Client: A target arginine stands out at this site, meeting a glutamate and an aspartate from the nanobody's CDR3 loop. The target is a carboxypeptidase regulatory-like domain-containing protein: MTWITLFGVAIVVPALYHYPKAYATPVHAHDRACSVASLKGTYAFRRTGVNNVAGGPIAQIGIAVFNGDGTRGPIRTSRSTNGEIRDWTDVPPSGSYTVDPDCTGSFFDADGTKSNNVVVLDGGKRFFLLSVAPDTITVEEGHRFEGAD

The starting nanobody is: QVQLVETGGGLVQTGGSLRLSCKASGRYFSSLALGWFRQAPGKERDFVAKIYRNGKFATYADSVKGRFTISRDNASNMVYLLMNNLKPEDTAVYYCAAGARGGYGILIEGEVDYWGQGTQVTVSS

Computed backbone of the complex, before any changes:
């Protein structure tokens, strides 16, 4: 279907970019408040983007633990920064997080500085992060391990 | 993108003091966690001290706690290590280190993004 303006008839041809309402359904947002407890367990994550402070393009994967009480657990991660590989590294627990009833929240470093904004999805089974660090354009996605908590 | 240059190393007698300095080049200093590591002859590089980007939170290795003080000056892009009551076992090459994990990173050896070239500290008995 194509958007066309015709003589005497304004035909609104739905764009090829139709977005079903089911993607935006408020049922889960209405019915279930989030909290710090929504992020509890062990998650696989991936992060991509550009971190100019660290030297440029970055790709990263790992496993992160959240304690469900606003504290973060350990991380095991591997990354590439502009093609320089850091093999698997264990990172001790550090920092904290918040999650508001609307399922948005923030991550903080150990010194209290905000490092990311988070959106919690599917009752806590998934999350998206956006870095709020200066000169950093990265996003991260996390998925909780089924039965591995 | 960030370069770190250490100065202030040298020879000092047991019980003496030194202050190491590290100048960071580049525009990202205030976004870095900064720290010091050291490598004694024949040994692996060990953590000494780190200071987070806000300058108010610092941690130390047990072997230097109470004797060493890390500080940073964001206006001059400097990080310092004041070393008091030096002992022969403090003899090492000292490295300035910087981390930018998420822009506000945790400074551990596996997550250091930038290393200086090192400065020798020798403590004579």

Consultant: That arginine is R79. Nearby, the binder's CDR1 lies against target V53, and its CDR2 against target A110 and D111. Numbering is sequential along each chain, not an antibody scheme. All structures and binding effects here are computed, not measured.

Client: What does I106→E do in CDR3?

Consultant: The isoleucine rests on target V91 and S94. The mutant ranks higher and becomes the current lead. Glutamate keeps both contacts and adds a hydrogen bond to S94, suggesting that this spot suits a polar tip on a side chain long enough to pack.

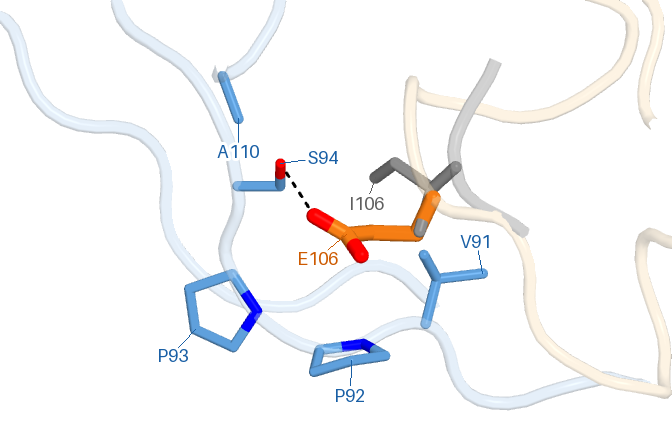
I106→E is shown near target V91 and S94, with the old side chain gray, the new one orange and target residues blue. Throughout, dashed lines are the polar contacts of just the one model drawn; the text follows the consensus of the predictions, so the two can differ.

Client: And F57→Y/R101→Y/G110→F?

Consultant: F57, in CDR2, lies on target A110 and D111. In CDR3, R101 forms a salt bridge with target D109 and contacts K114, S115 and A133, while G110 makes a backbone hydrogen bond to target R86. Predicted binding is reduced. Despite new contacts with target N51 and T89, the A110 contact, salt bridge and R86 bond disappear. Any of these losses could contribute.

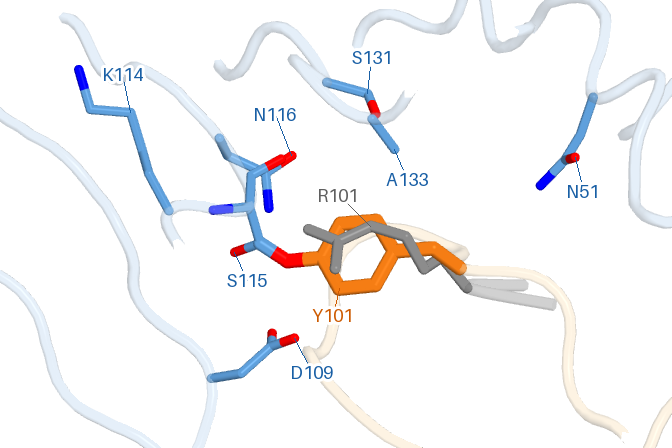
R101→Y is shown with target N51, D109 and K114.

Client: How about G102→D/V112→G, both in CDR3?

Consultant: G102 only grazes target R47, and V112's backbone bonds to target R86. This pair comes out behind in the prediction. D102 gains a salt bridge with target R79, but position 112 loses its bond and binder E106 leaves target S94. Glycine may loosen the loop, though the changes cannot be separated here.

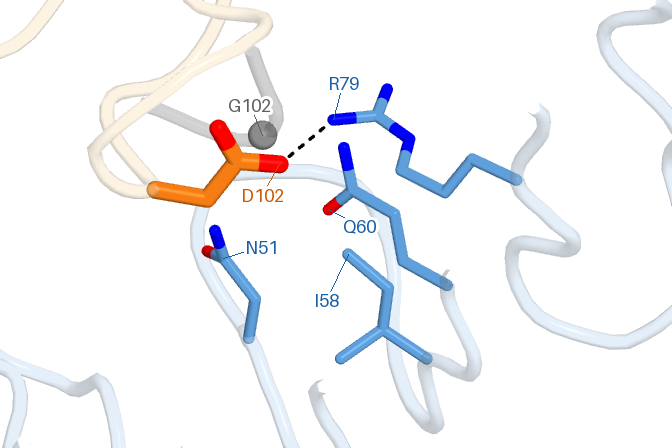
G102→D is shown with target I58 and R79.

Client: What about Y28→F/D113→N?

Consultant: Y28, in CDR1, sits against target N52, V53 and D135. D113, in CDR3, forms salt bridges with target R79 and R86. The calculation disfavors this mutant. F28 keeps the same neighbors, whereas neutral N113 hardly reaches the arginines, so the missing charge is the likelier cause.

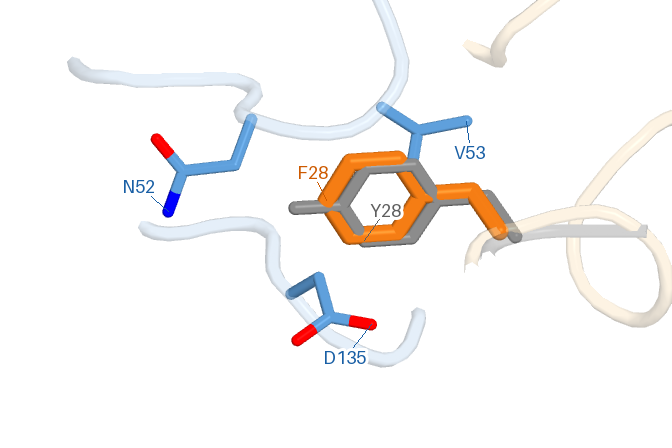
Y28→F is shown with target N52, V53 and D135.

Client: And S31→V/D113→V?

Consultant: S31, in CDR1, touches target V53, and D113 holds those same salt bridges. The mutant ranks far lower. No reliable bound arrangement emerges, so its contacts cannot be read. Valine cannot pair with arginine, which may matter, but position 31 could also contribute.

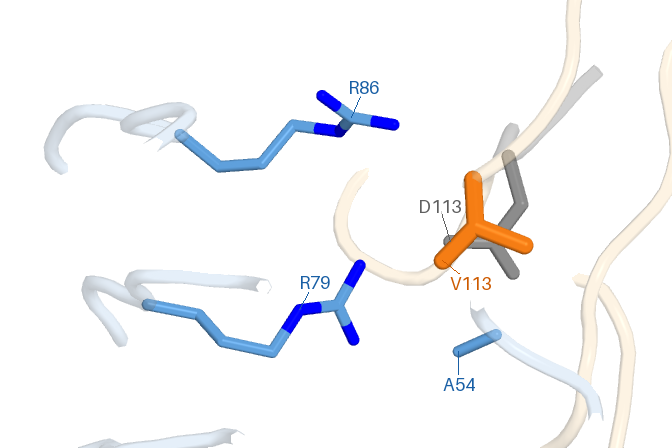
D113→V is shown with target A54, R79 and R86.

Client: What happens with S31→R/G103→Y/E111→L?

Consultant: S31 touches target V53. In CDR3, G103 skims target R47, while E111 pairs with target R79 and rests on V91. Predicted binding is improved, and all these changes enter the current lead. R31 adds a salt bridge to target D135 and packs against P134. L111 gives up its charge pairing but lies on target T77, R86 and T89, with a backbone bond to R79. Y103 still only skims R47. The contacts point toward positions 31 and 111, without isolating either.

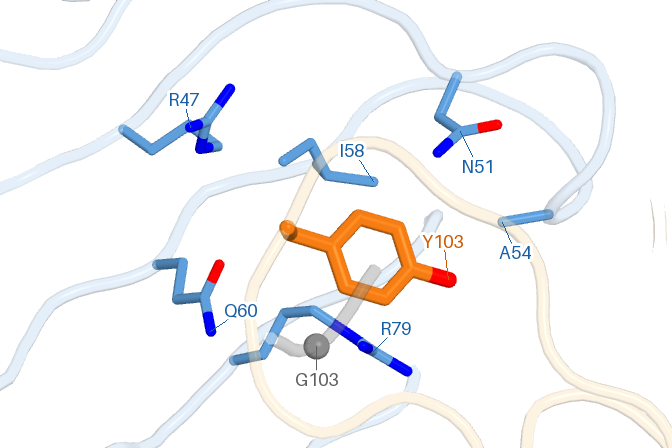
G103→Y is shown with target R47, Q60 and R79.

Client: And R31→A/F57→W/Y114→W?

Consultant: R31 pairs with target D135, and F57 covers target A110 and D111. Y114, ending CDR3, hydrogen-bonds to the backbone of target V53, A54 and G55. This mutant falls far behind in the prediction, with no dependable placement on the target. Losing a charge and a hydroxyl while adding bulky rings offers several possible explanations.

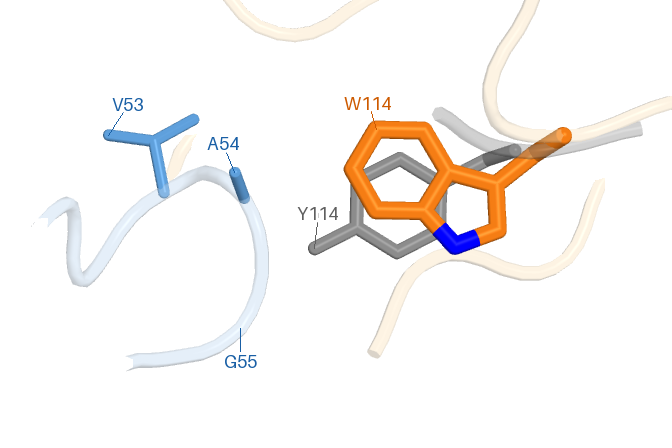
Y114→W is shown with target V53, A54 and G55.

Client: How does Y103→S/D113→M fare?

Consultant: Y103 has only slight contact with target R47, while D113 rests on target A54 and pairs with R79. Predicted binding is sharply reduced. M113 keeps the A54 contact without the salt bridge, and S103 makes only glancing contacts. Packing at 113 seems a poor substitute for charge, although the lost ring may count too.

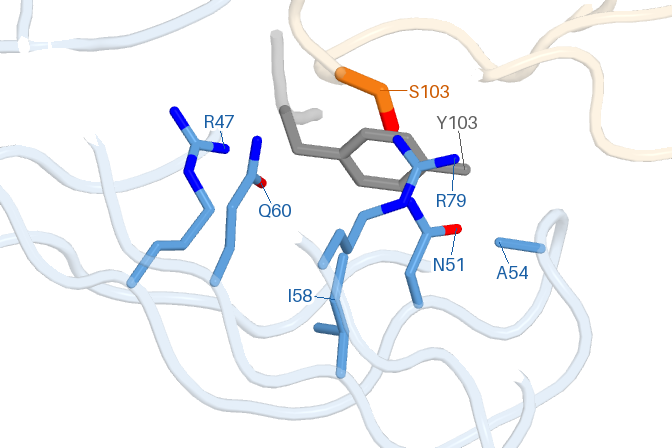
Y103→S is shown with target R47, N51 and R79.

Client: What of L32→Y/D113→S/Y114→E?

Consultant: L32, in CDR1, touches target V53. D113 pairs with target R79, and Y114 bonds to the target backbone from V53 to G55. The calculation strongly disfavors the combination and finds no convincing bound structure. Disturbing neighboring anchors together is a plausible cause, but there are no contacts to confirm it.

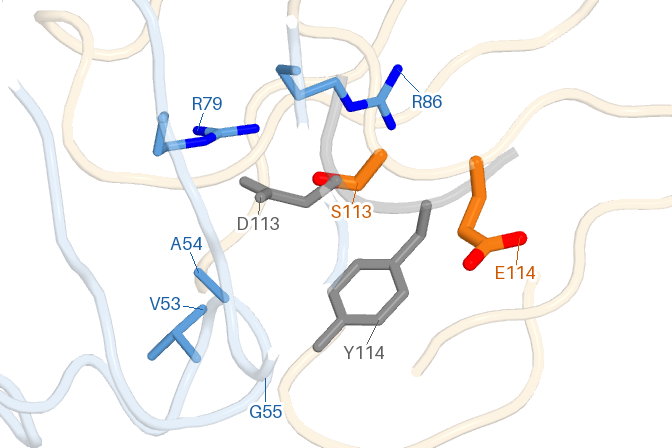
D113→S/Y114→E is shown with target V53, A54, G55 and R79.

Client: And G105→L/D113→Q?

Consultant: G105, in CDR3, has no lasting target contact, while D113 meets target A54 and R79. The mutant ranks much lower. Q113 hydrogen-bonds to both, yet a neutral amide apparently cannot replace the salt bridge. L105 finds no partner and might also strain the loop.

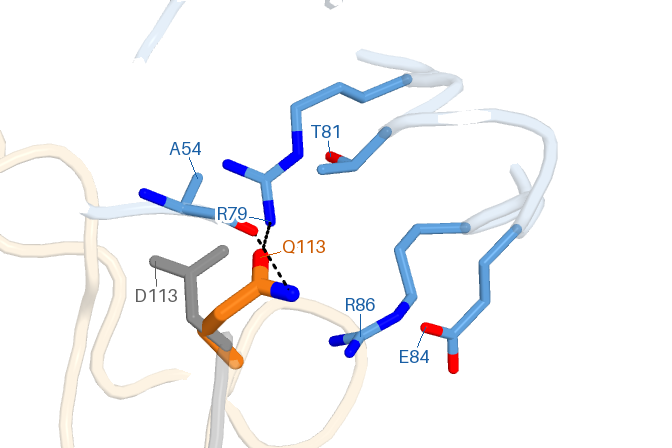
D113→Q is shown with target A54, R79 and R86.

Client: What does A33→I/I108→V do?

Consultant: A33, in CDR1, makes no steady contact with the target, and I108, in CDR3, lies on target V91 and P92. The pair comes out ahead in the prediction and joins the current lead. I33 still has no target partner, V108 only brushes target T89 through P92, and binder E106 gains packing on V91. These contacts do not clearly explain the gain.

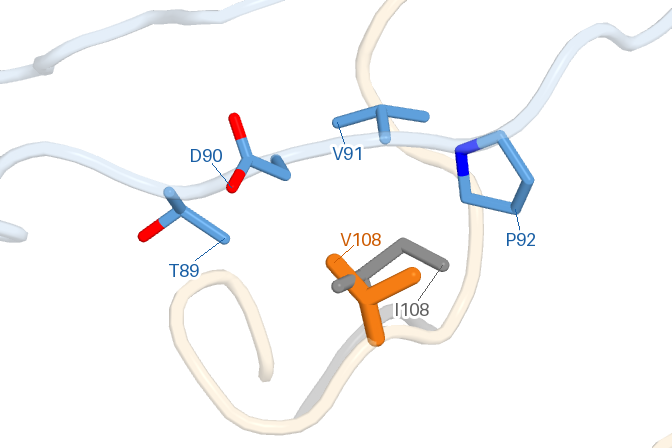
I108→V is shown with target T89, D90, V91 and P92.

Client: How about F57→W/E106→M?

Consultant: F57 lies on target A110 and D111, and E106 packs on target V91 and S94, hydrogen-bonding to the serine. Predicted binding is reduced. M106 keeps the packing but loses the bond, consistent with the earlier preference for glutamate over isoleucine. W57 also loses A110, as tyrosine does, so either change could be responsible.

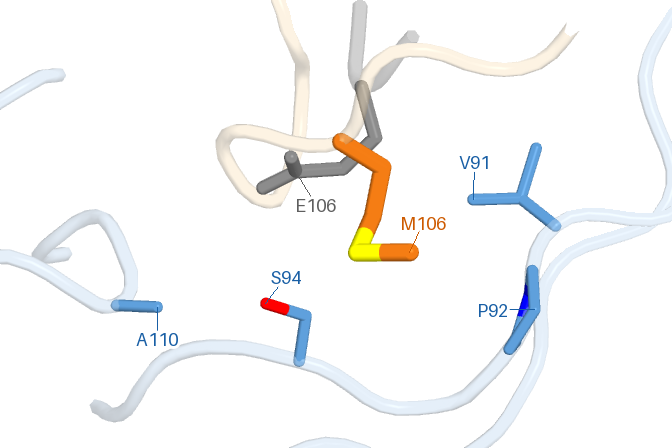
E106→M is shown with target V91, P92 and S94.

Client: And G102→D by itself?

Consultant: In the current lead, G102 just brushes target D109. Predicted binding is essentially unchanged, and the change is not kept. The aspartate finds no steady partner, so its charge appears to go unused.

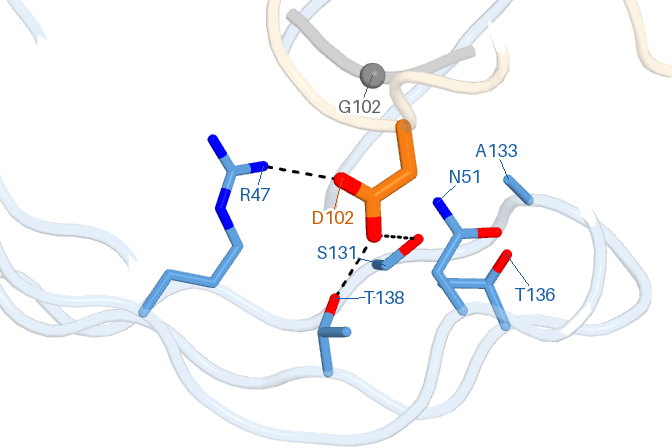
G102→D is shown with target R47, S131 and T138.

Client: What about R101→D/G102→D?

Consultant: R101 now makes only glancing contact with target N51 and A133, and G102 with target D109. The calculation favors this mutant, which becomes the current lead. D102 forms a salt bridge with target R47, hydrogen bonds to S131 and T138, and backbone bonds to R47 and N116. D101 itself hardly touches the target. Since G102→D alone makes no difference, replacing R101 matters here, perhaps because removing a positive charge lets the loop settle beside R47. R101→D alone is untested.

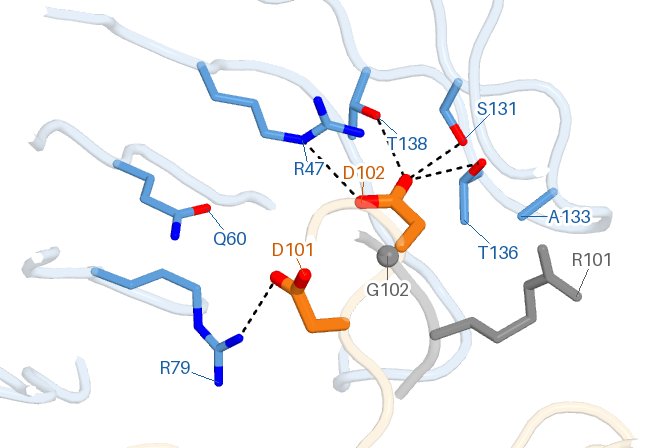
R101→D/G102→D is shown with target R47, R79, S131 and T138.

Client: And Y103→G/Y104→T in CDR3?

Consultant: Y103 now packs among target F45, R47, I75, F107, L129 and E140, bonding to E140 and, through its backbone, to R72. Y104 bonds to target R79 and touches V91. The mutant ranks about level, so the current lead stays. G103 keeps only the R72 bond, T104 rests on target I75 and V91, and binder D113 regains contact with target A54. The contacts do not explain why losing so much packing costs so little.

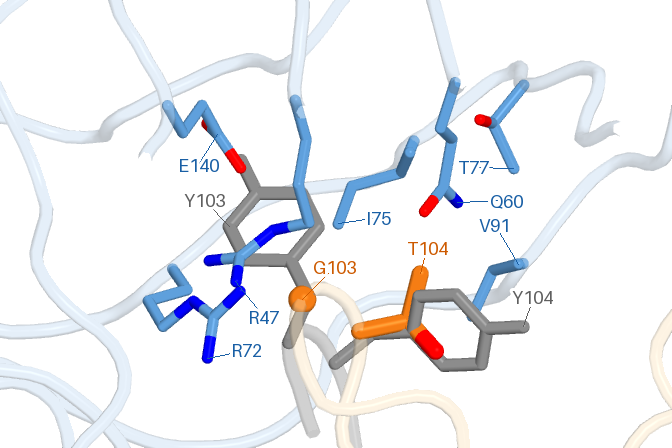
Y103→G/Y104→T is shown with target R47, R72, I75, V91 and E140.

Client: What does V108→I do?

Consultant: V108 lightly brushes target T89 through P92. Predicted binding stays about the same, and valine is retained. Isoleucine packs on target V91 to no evident benefit. That hints that A33→I drives the earlier gain, perhaps by shaping the binder internally, though the surrounding loop now differs.

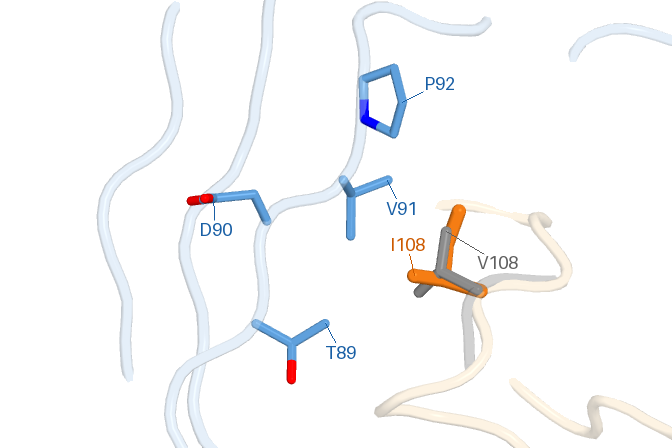
V108→I is shown with target T89, D90, V91 and P92.

Client: Which design is best overall?

Consultant: The one carrying S31→R/A33→I/R101→D/G102→D/G103→Y/I106→E/I108→V/E111→L. It ranks far above the start, with a confidently predicted interface: QVQLVETGGGLVQTGGSLRLSCKASGRYFSRLILGWFRQAPGKERDFVAKIYRNGKFATYADSVKGRFTISRDNASNMVYLLMNNLKPEDTAVYYCAAGADDYYGELVEGLVDYWGQGTQVTVSS

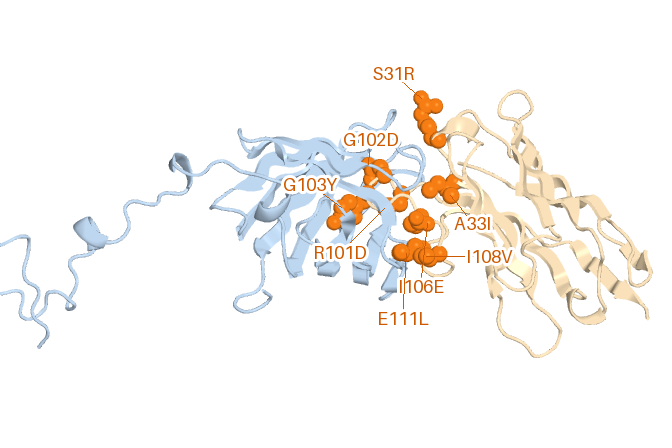
The whole final complex is shown with the target pale blue, the binder pale orange and side chains differing from the start as orange spheres.

Client: So what does this target want from a binder?

Consultant: The predictions favor acidic side chains facing its arginines: binder D113 against target R79, and binder D102 against target R47 when accompanied by D101. Every mutant replacing D113 ranks lower, though each carries other changes too. Not every acid is needed, since leucine at binder position 111 is part of a favored mutant.

Elsewhere, the favored binder has a polar tip at 106 for target S94, a positive charge at 31 for target D135, and a tyrosine hydroxyl at 114 for the backbone of target V53 and A54. Its F57 covers target A110 and D111. Support is firmest for E106, which is tested alone.

The calculations argue against neutralizing binder position 113 and, less firmly, against enlarging F57, replacing Y114 or putting glycine at 112. Positions 103, 104 and 108 appear tolerant, so extensive contact alone does not show that a side chain is needed for predicted binding.